# Reading a minibinder interface on a HicB family protein

The target was a HicB family protein from Frankiaceae, possibly a single domain of a longer chain. Proteins of this family are best known as the antitoxin halves of HicA–HicB toxin–antitoxin pairs.

Target sequence: MSASPGVAGTARLISMERAARLTAVVTHEGDWYVARALEVEVTSQGASVEESLANLREALELYFEDQPFPVTAADGPIVAPLDIRLSA

The binder was a helical minibinder of 90 residues.

Starting design: SVSLKDVEKKLKKAIELAKLFPEYQEVASEVGEAIELINNGSNDIDEIISLTKKAVMLGIQQGPVSKEVQEIEKLLFEAIKGLQELKAQQ

The predicted pose of the binder on its target:
Amino acid sequence: MSASPGVAGTARLISMERAARLTAVVTHEGDWYVARALEVEVTSQGASVEESLANLREALELYFEDQPFPVTAADGPIVAPLDIRLSA
Amino acid sequence: SVSLKDVEKKLKKAIELAKLFPEYQEVASEVGEAIELINNGSNDIDEIISLTKKAVMLGIQQGPVSKEVQEIEKLLFEAIKGLQELKAQQ
């Protein structure tokens, strides 16, 4: 029998986590880093790129707790560099 | 174990910091309402959580102000975690 060990914990948890992909842009501003989501108006910051992204993740998870996640057919936004010509 | 007094301490630190920034006055107002419920003896932990989450939502939708804003966000998330632990003990 493959009875689940720790049945109470297992039953409690497997419930309803959904993975979702969002796009973050990180900028170095002053002596800290600002992480902004592209898909929603949510921003966090930190002393490093990694910390700013970790804080943004926490903020986004709260932001979407009780509201619909914007679903796309395939992927999120496309991010592309643009080269432009400026007069000299 | 976490206590409501521990949560209140974090909220008081958060409101003190939020009051230093004009952009965070609405955050301070929401945190103040949560503190008031605790001080008035409310047992509605869900309402206190809701107010604290609203404070986070107001803050994370501001642009960057200073790195001290990070501490406000940290304190509020710790308060939410403490409140959720208290709710689980009910």

These structures and outcomes were computed, not measured: a model's estimate of the interface, rather than an experiment, decided whether a change counted as favorable.

The site had two characters. One part was a strand region with target Trp32 and Val34 on one strand and Thr43 to Gly46 on another. The other was a helical surface running from target Glu51 to Asp66, where Ala59, Leu62 and Tyr63 offered nonpolar surface among the acids Glu58, Glu65 and Asp66.

The starting binder met this site with helix 3, helix 4 and the loop between them. On helix 3, binder Lys53 packed on target Leu62 and paired with Glu65, while Val56, Met57 and Ile60 added nonpolar contacts. In the loop, the backbone of binder Ser66 hydrogen-bonded to target Gln45. On helix 4, binder Lys67 paired with target Asp31, Gln70 and Glu73 made polar contacts, and Phe77 lay across Glu58, Ala59 and Leu62.

## The loop and the helix 4 face

The first round combined p.Pro64Val in the loop with p.Phe77Val on helix 4. The pair was computed to be unfavorable. Binder Pro64 had only grazed target Arg36, whereas Phe77 had packed on Glu58, Ala59 and Leu62. The variant could not be placed reliably, so its new contacts are unknown. Valine's smaller nonpolar surface may have covered the helical patch less well, though the two changes were not separated.

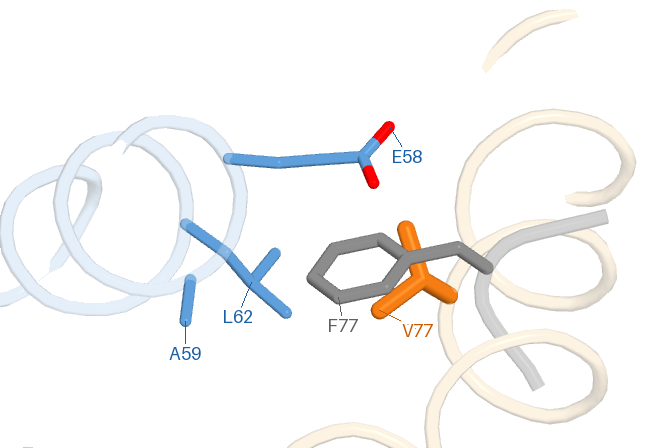
Close-up of p.Phe77Val with target Glu58, Ala59 and Leu62; the old side chain is gray, the new one orange and the target's residues blue. These views use one predicted model apiece and draw its polar contacts as dashes; the text counts only contacts that most of the models share.

The second round joined p.Ile60Thr, near the end of helix 3, to p.Pro64Arg in the loop. Together they were computed to be favorable, and this design became the current lead. Thr60 gave up the packing of Ile60 on target Val42 and Ala59 but kept the backbone-to-backbone hydrogen bond with Thr43. Arg64 made only slight contact with target Gln45. Binder Met57 now also reached Ala59, which may have helped, but the contacts do not show which change mattered.

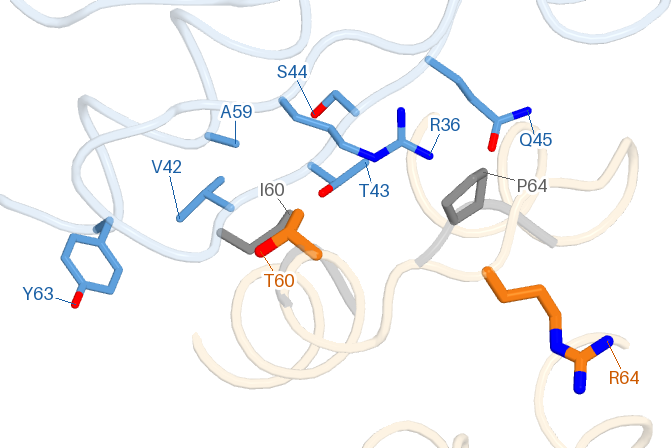
Close-up of p.Ile60Thr and p.Pro64Arg, with target Arg36, Val42, Thr43, Ser44, Gln45, Ala59 and Tyr63.

Next came p.Val69Thr and p.Gln70Met, neighbors on helix 4. This pair was computed to be unfavorable, and the current lead stood. The backbone at Thr69 gained a hydrogen bond to target Gln45, but the one from Ser66 to the same residue was lost. Met70 still packed on Trp32 and Gln45 and added Gly46. One bond had replaced another and packing had grown slightly, so the contacts do not account for the loss.

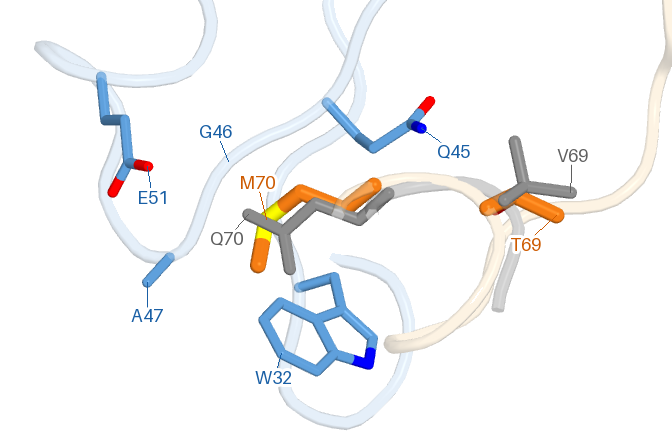
Close-up of p.Gln70Met and p.Val69Thr, with target Trp32, Gln45, Gly46, Ala47 and Glu51.

The following round paired p.Val65Gln in the loop with p.Phe77Lys on helix 4. The result was computed to be strongly unfavorable. In the current lead, binder Val65 packed on target Trp32 and Val34, and Phe77 packed on Glu58. No trustworthy placement emerged for the variant. Both changes put polar groups where nonpolar ones had been, a likely cost against Trp32 and Val34 in particular, but the shares of the two cannot be divided.

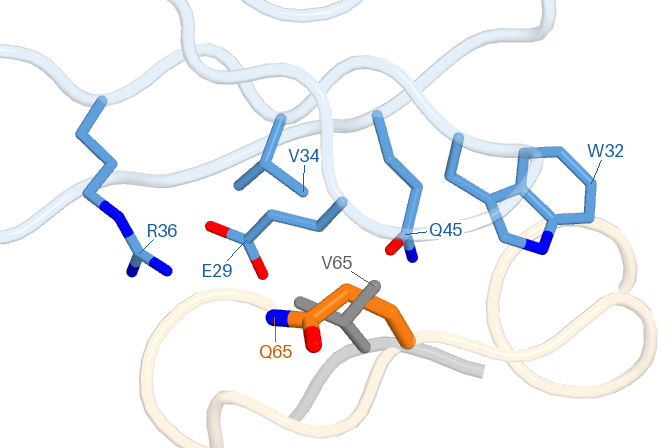
Close-up of p.Val65Gln, with target Glu29, Trp32, Val34, Arg36 and Gln45.

## Helix 3 against the target's helix

Two aromatic substitutions on helix 3, p.Lys53Phe and p.Met57Phe, were then made together. They were computed to be strongly unfavorable. Lys53 had combined packing on target Leu62 with a salt bridge to Glu65; Met57 had packed on Ala59, Leu62 and Tyr63. The new contacts could not be read with confidence. Phenylalanine has no charge to offer Glu65, so losing that pairing probably hurt, whatever the second change contributed.

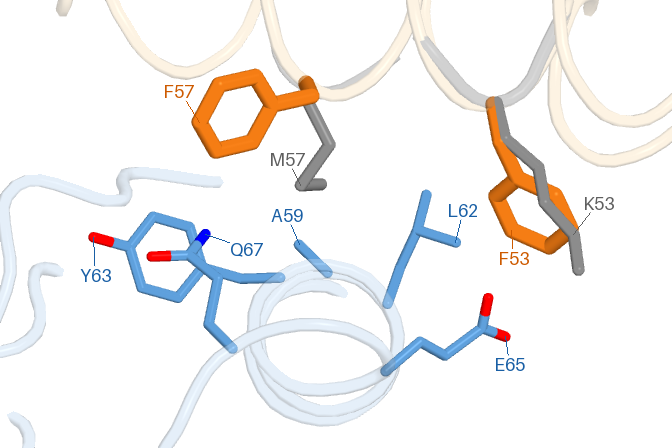
Close-up of p.Met57Phe and p.Lys53Phe, the variant laid onto the earlier design's pose, with target Ala59, Leu62, Tyr63, Glu65 and Gln67.

A single change followed, p.Thr60Ser, at the helix 3 position altered earlier. It was computed to be unfavorable. The backbone hydrogen bond with target Thr43 survived, so the listed contact did not distinguish the two residues. Serine lacks threonine's methyl group, and the loss of that small nonpolar surface is a plausible reason.

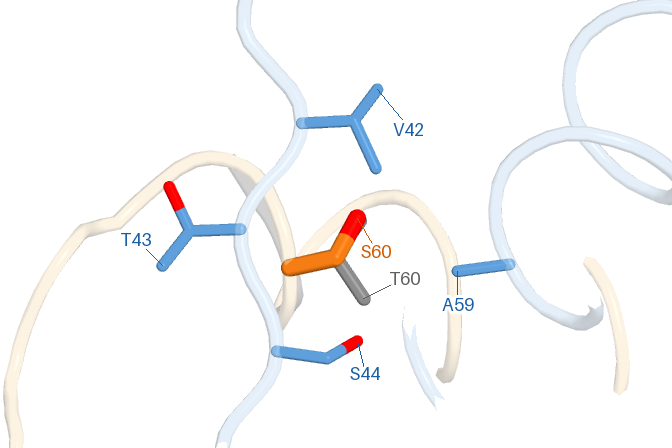
Close-up of p.Thr60Ser, with target Val42, Thr43, Ser44 and Ala59.

The loop and helix 4 were changed together again, with p.Arg64Gln and p.Phe77Ala. The pair was computed to be strongly unfavorable. Arg64 had touched target Gln45 only lightly, while Phe77 had packed on Glu58; the variant's own contacts were too uncertain to describe. Alanine removes most of phenylalanine's nonpolar bulk, which probably contributed, although the loss of Arg64 cannot be excluded.

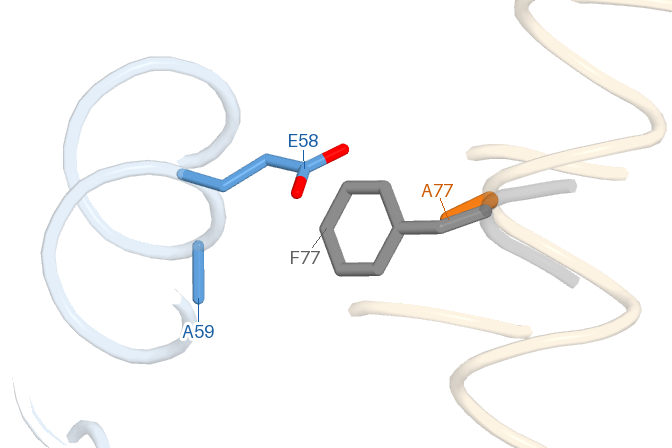
Close-up of p.Phe77Ala, with target Glu58 and Ala59.

The next round brought p.Asn39Lys on helix 2 and p.Met57Ile on helix 3. The combination was computed to be favorable, and it became the current lead. Position 39 had no lasting contact with the target before or after. Ile57 kept the packing on target Leu62 and Tyr63 but dropped Ala59. With no contact gained, the modelled interface does not explain the improvement, nor does it say which change earned it.

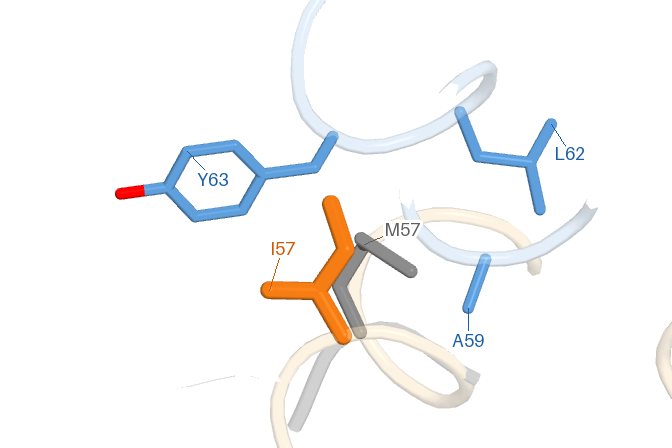
Close-up of p.Met57Ile, with target Ala59, Leu62 and Tyr63.

## Charged and polar positions along the rim

Attention moved to p.Lys53Met on helix 3 and p.Glu73Ser on helix 4. This pair was computed to be strongly unfavorable. Lys53 had packed on target Leu62 and paired with Glu65, and Glu73 had hydrogen-bonded to Ser44. The variant gave no dependable picture of its contacts. Methionine could in principle still cover Leu62, but it cannot pair with an acid, which is a likely part of the loss.

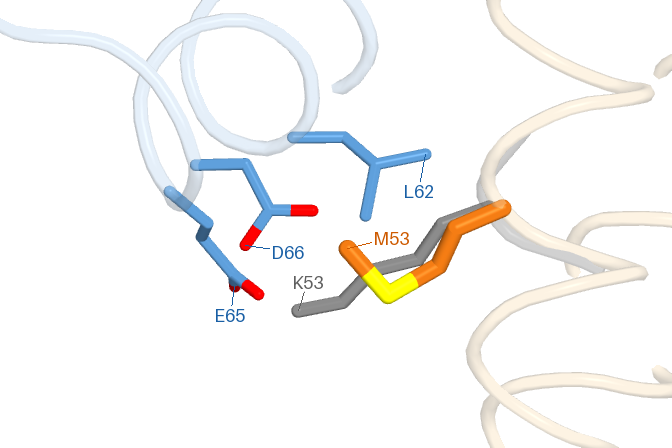
Close-up of p.Lys53Met, with target Leu62, Glu65 and Asp66.

Then p.Thr60Val on helix 3 was combined with p.Glu73Phe on helix 4. The outcome was computed to be neutral, and the current lead was kept. Val60 preserved both the packing on target Val42 and the backbone hydrogen bond with Thr43. Phe73 lost the hydrogen bond to Ser44 and found no lasting contact, while binder Val65 newly packed on Gln45. Either both changes were tolerated or their effects cancelled.

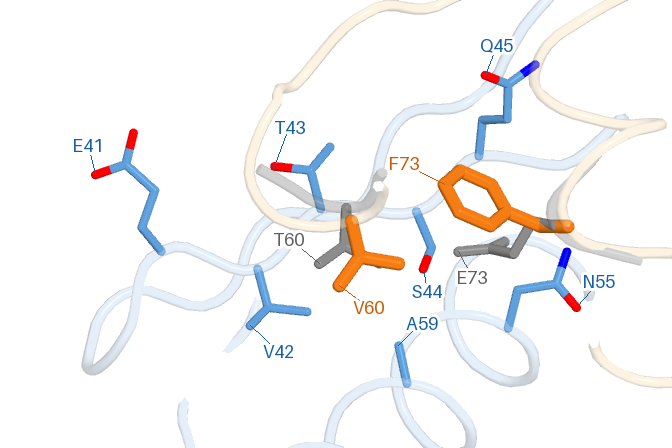
Close-up of p.Thr60Val and p.Glu73Phe, with target Glu41, Val42, Thr43, Ser44, Gln45, Asn55 and Ala59.

Farther along helix 4, p.Gln84Arg was made alone. It was computed to be favorable and gave a new current lead. Gln84 had made no lasting contact; Arg84 formed a salt bridge with target Glu65, and binder Lys53 additionally paired with Asp66. A positive charge beside this acidic stretch is a reasonable explanation, and here the gain belonged to one change.

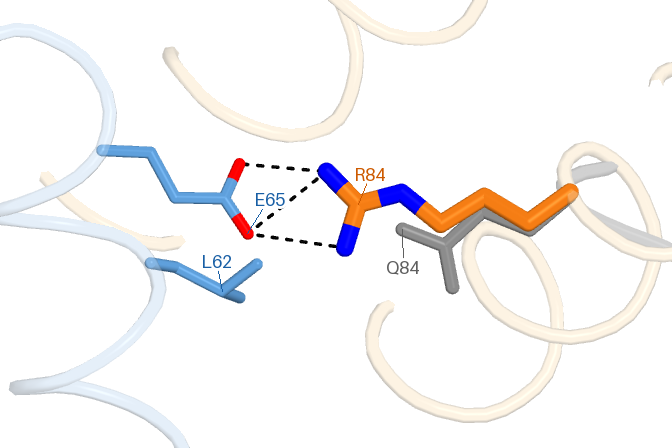
Close-up of p.Gln84Arg, with target Leu62 and Glu65.

## The far end of helix 4

Two helix 4 positions were changed next, p.Ile80Val and p.Arg84Leu. Together they were computed to be strongly unfavorable. Ile80 had packed on target Leu62, which Val80 only brushed. Leu84 had no lasting contact in place of the salt bridge with Glu65, and the pairing of Lys53 with Asp66 disappeared as well. Lost charge pairing probably mattered, with thinner packing a possible addition.

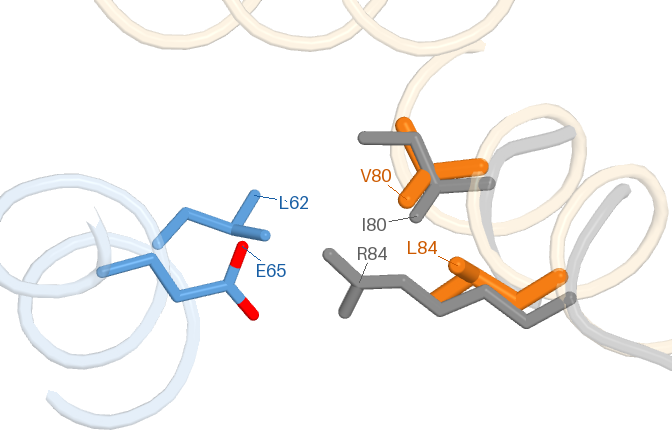
Close-up of p.Ile80Val and p.Arg84Leu, with target Leu62 and Glu65.

The rim was revisited with p.Lys53Ala and p.Glu73Gln. This pair was computed to be unfavorable. Ala53 still packed on target Leu62 but lost the salt bridges to Glu65 and Asp66. Gln73 retained the hydrogen bond to Ser44, and binder Ile57 gained packing on Leu62. The missing positive charge at position 53 was the clearest likely cause.

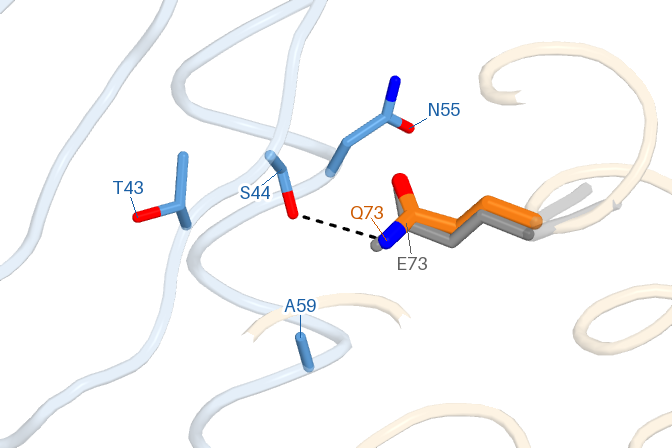
Close-up of p.Glu73Gln, with target Thr43, Ser44, Asn55 and Ala59.

The same p.Glu73Gln was then made by itself. It was computed to be neutral, so the current lead remained. The hydrogen bond to target Ser44 was again retained, which fits the small effect. Set against the previous round, this pointed to p.Lys53Ala as the main source of that loss.

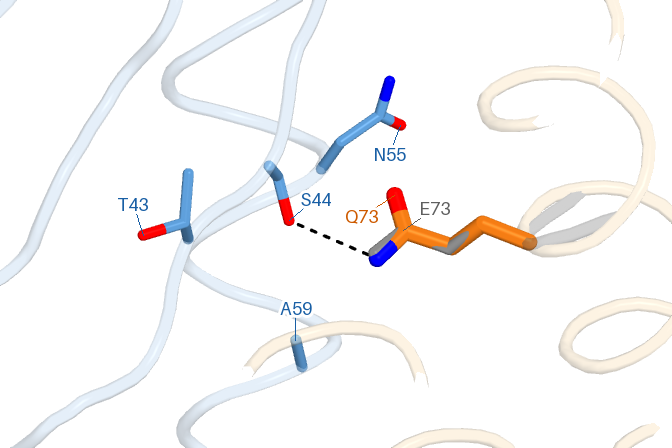
Close-up of p.Glu73Gln made alone, with target Thr43, Ser44, Asn55 and Ala59.

Helix 4 next received p.Glu73Lys and p.Phe77Glu. The pair was computed to be unfavorable. Lys73 exchanged the hydrogen bond to target Ser44 for a salt bridge with Glu58. Phe77 had packed on Asn55, Glu58, Ala59 and Leu62, whereas Glu77 sat near the like charge of Glu58. That repulsion, with the nonpolar packing gone, probably outweighed the new salt bridge.

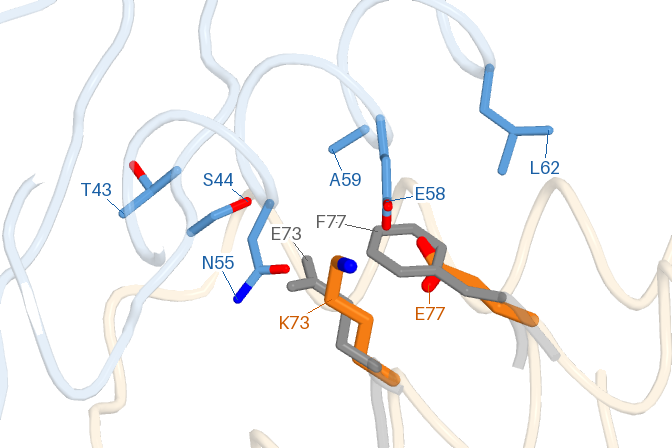
Close-up of p.Phe77Glu and p.Glu73Lys, with target Thr43, Ser44, Asn55, Glu58, Ala59 and Leu62.

The round after that joined p.Ser66Thr in the loop to p.Arg84Gln on helix 4. It was computed to be strongly unfavorable. The backbone at position 66 kept its hydrogen bond to target Gln45. Gln84 lost the salt bridge with Glu65, Lys53 lost its pairing with Asp66, and binder Gln61 let go of Glu41. Removing the charge at position 84 likely contributed, since adding it alone had helped, but a cost from Thr66 remains possible.

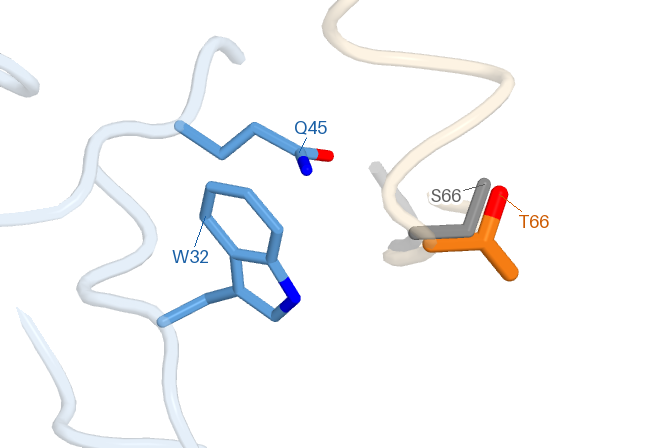
Close-up of p.Ser66Thr, with target Trp32 and Gln45.

## Phe77 and the strand contacts revisited

With p.Phe77Met, helix 4 was tested at one position alone. The change was computed to be neutral. Met77 packed only on target Glu58, a narrower set of contacts than that of Phe77. Methionine is also large and nonpolar, which may be why it was tolerated.

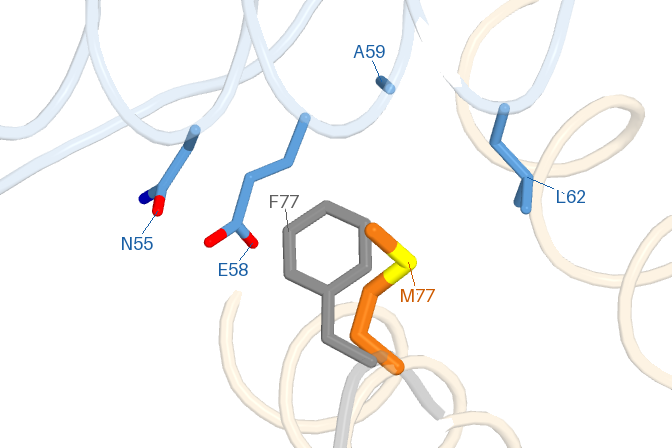
Close-up of p.Phe77Met, with target Asn55, Glu58, Ala59 and Leu62.

Two more helix 4 changes, p.Val69Ala and p.Arg84His, were made together. They were computed to be strongly unfavorable. Ala69 touched target Gln45 as faintly as Val69 had. His84 merely grazed Glu65 where Arg84 had formed a salt bridge. Histidine is often uncharged near neutral pH, so weaker charge pairing is a likely factor.

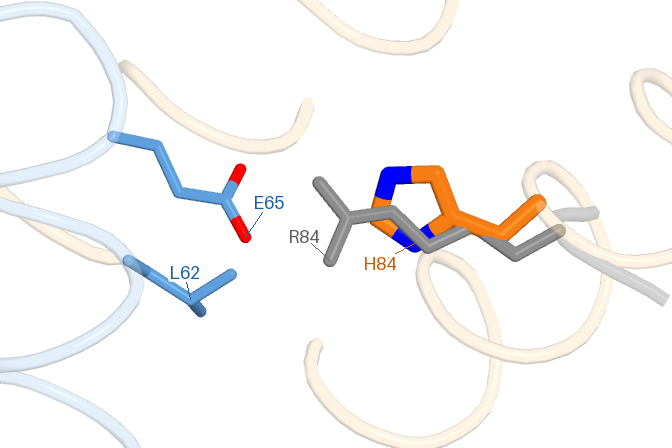
Close-up of p.Arg84His, with target Leu62 and Glu65.

The last round set p.Val65Asn in the loop beside p.Phe77Leu on helix 4. The pair was computed to be strongly unfavorable. Asn65 still packed on target Trp32 and Val34 and gained a hydrogen bond to Glu29, while Leu77 packed only on Glu58. Binder Gln61 lost its hydrogen bond to the backbone of Glu41, and Gln70 lost its bond to Glu51. Those lost polar contacts may explain part of the result, but not which change caused it.

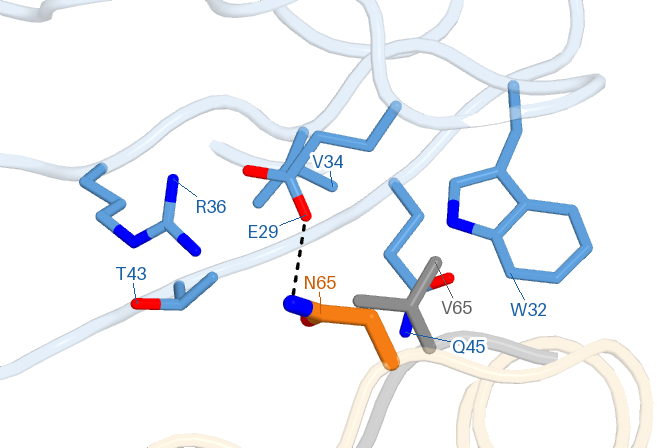
Close-up of p.Val65Asn, with target Glu29, Trp32, Val34, Arg36, Thr43 and Gln45.

## The finished interface

The best design overall was the lead established by p.Gln84Arg. It also carried p.Ile60Thr, p.Pro64Arg, p.Asn39Lys and p.Met57Ile, and was computed to be far more favorable than the start.

Final design: SVSLKDVEKKLKKAIELAKLFPEYQEVASEVGEAIELIKNGSNDIDEIISLTKKAVILGTQQGRVSKEVQEIEKLLFEAIKGLRELKAQQ

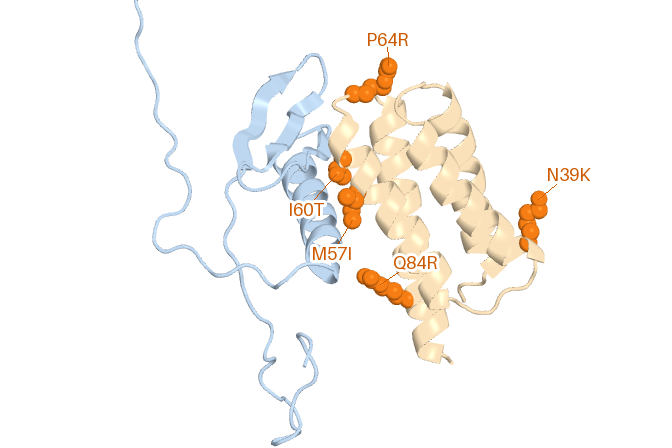
The whole final complex, target pale blue and binder pale orange, with the side chains that differ from the start as orange spheres.

## What this target wants from a binder

The predictions favored positive charge facing target Glu65 and Asp66. Arginine at binder position 84 had the clearest support, because adding it alone helped and every design that replaced it fared much worse, though always with a second change. Lysine at position 53 suited the same acidic stretch while also covering Leu62; alanine, methionine and phenylalanine there all came with losses, and the alanine case was the best isolated.

At position 77, the predictions favored a large nonpolar side chain against the target's helix. Phenylalanine and methionine were about equal. Valine, alanine, lysine, glutamate and leucine appeared only in losing pairs, so their individual costs remain uncertain. Valine at position 65 suited Trp32 and Val34, and polar replacements are best avoided, with the same reservation.

Position 60 called for more than its backbone hydrogen bond: threonine was preferred to serine, and valine seemed acceptable. Position 73 was forgiving, since glutamine matched glutamate. Isoleucine at 57, arginine at 64 and lysine at 39 are worth keeping as parts of favorable pairs, but their separate contributions are unknown.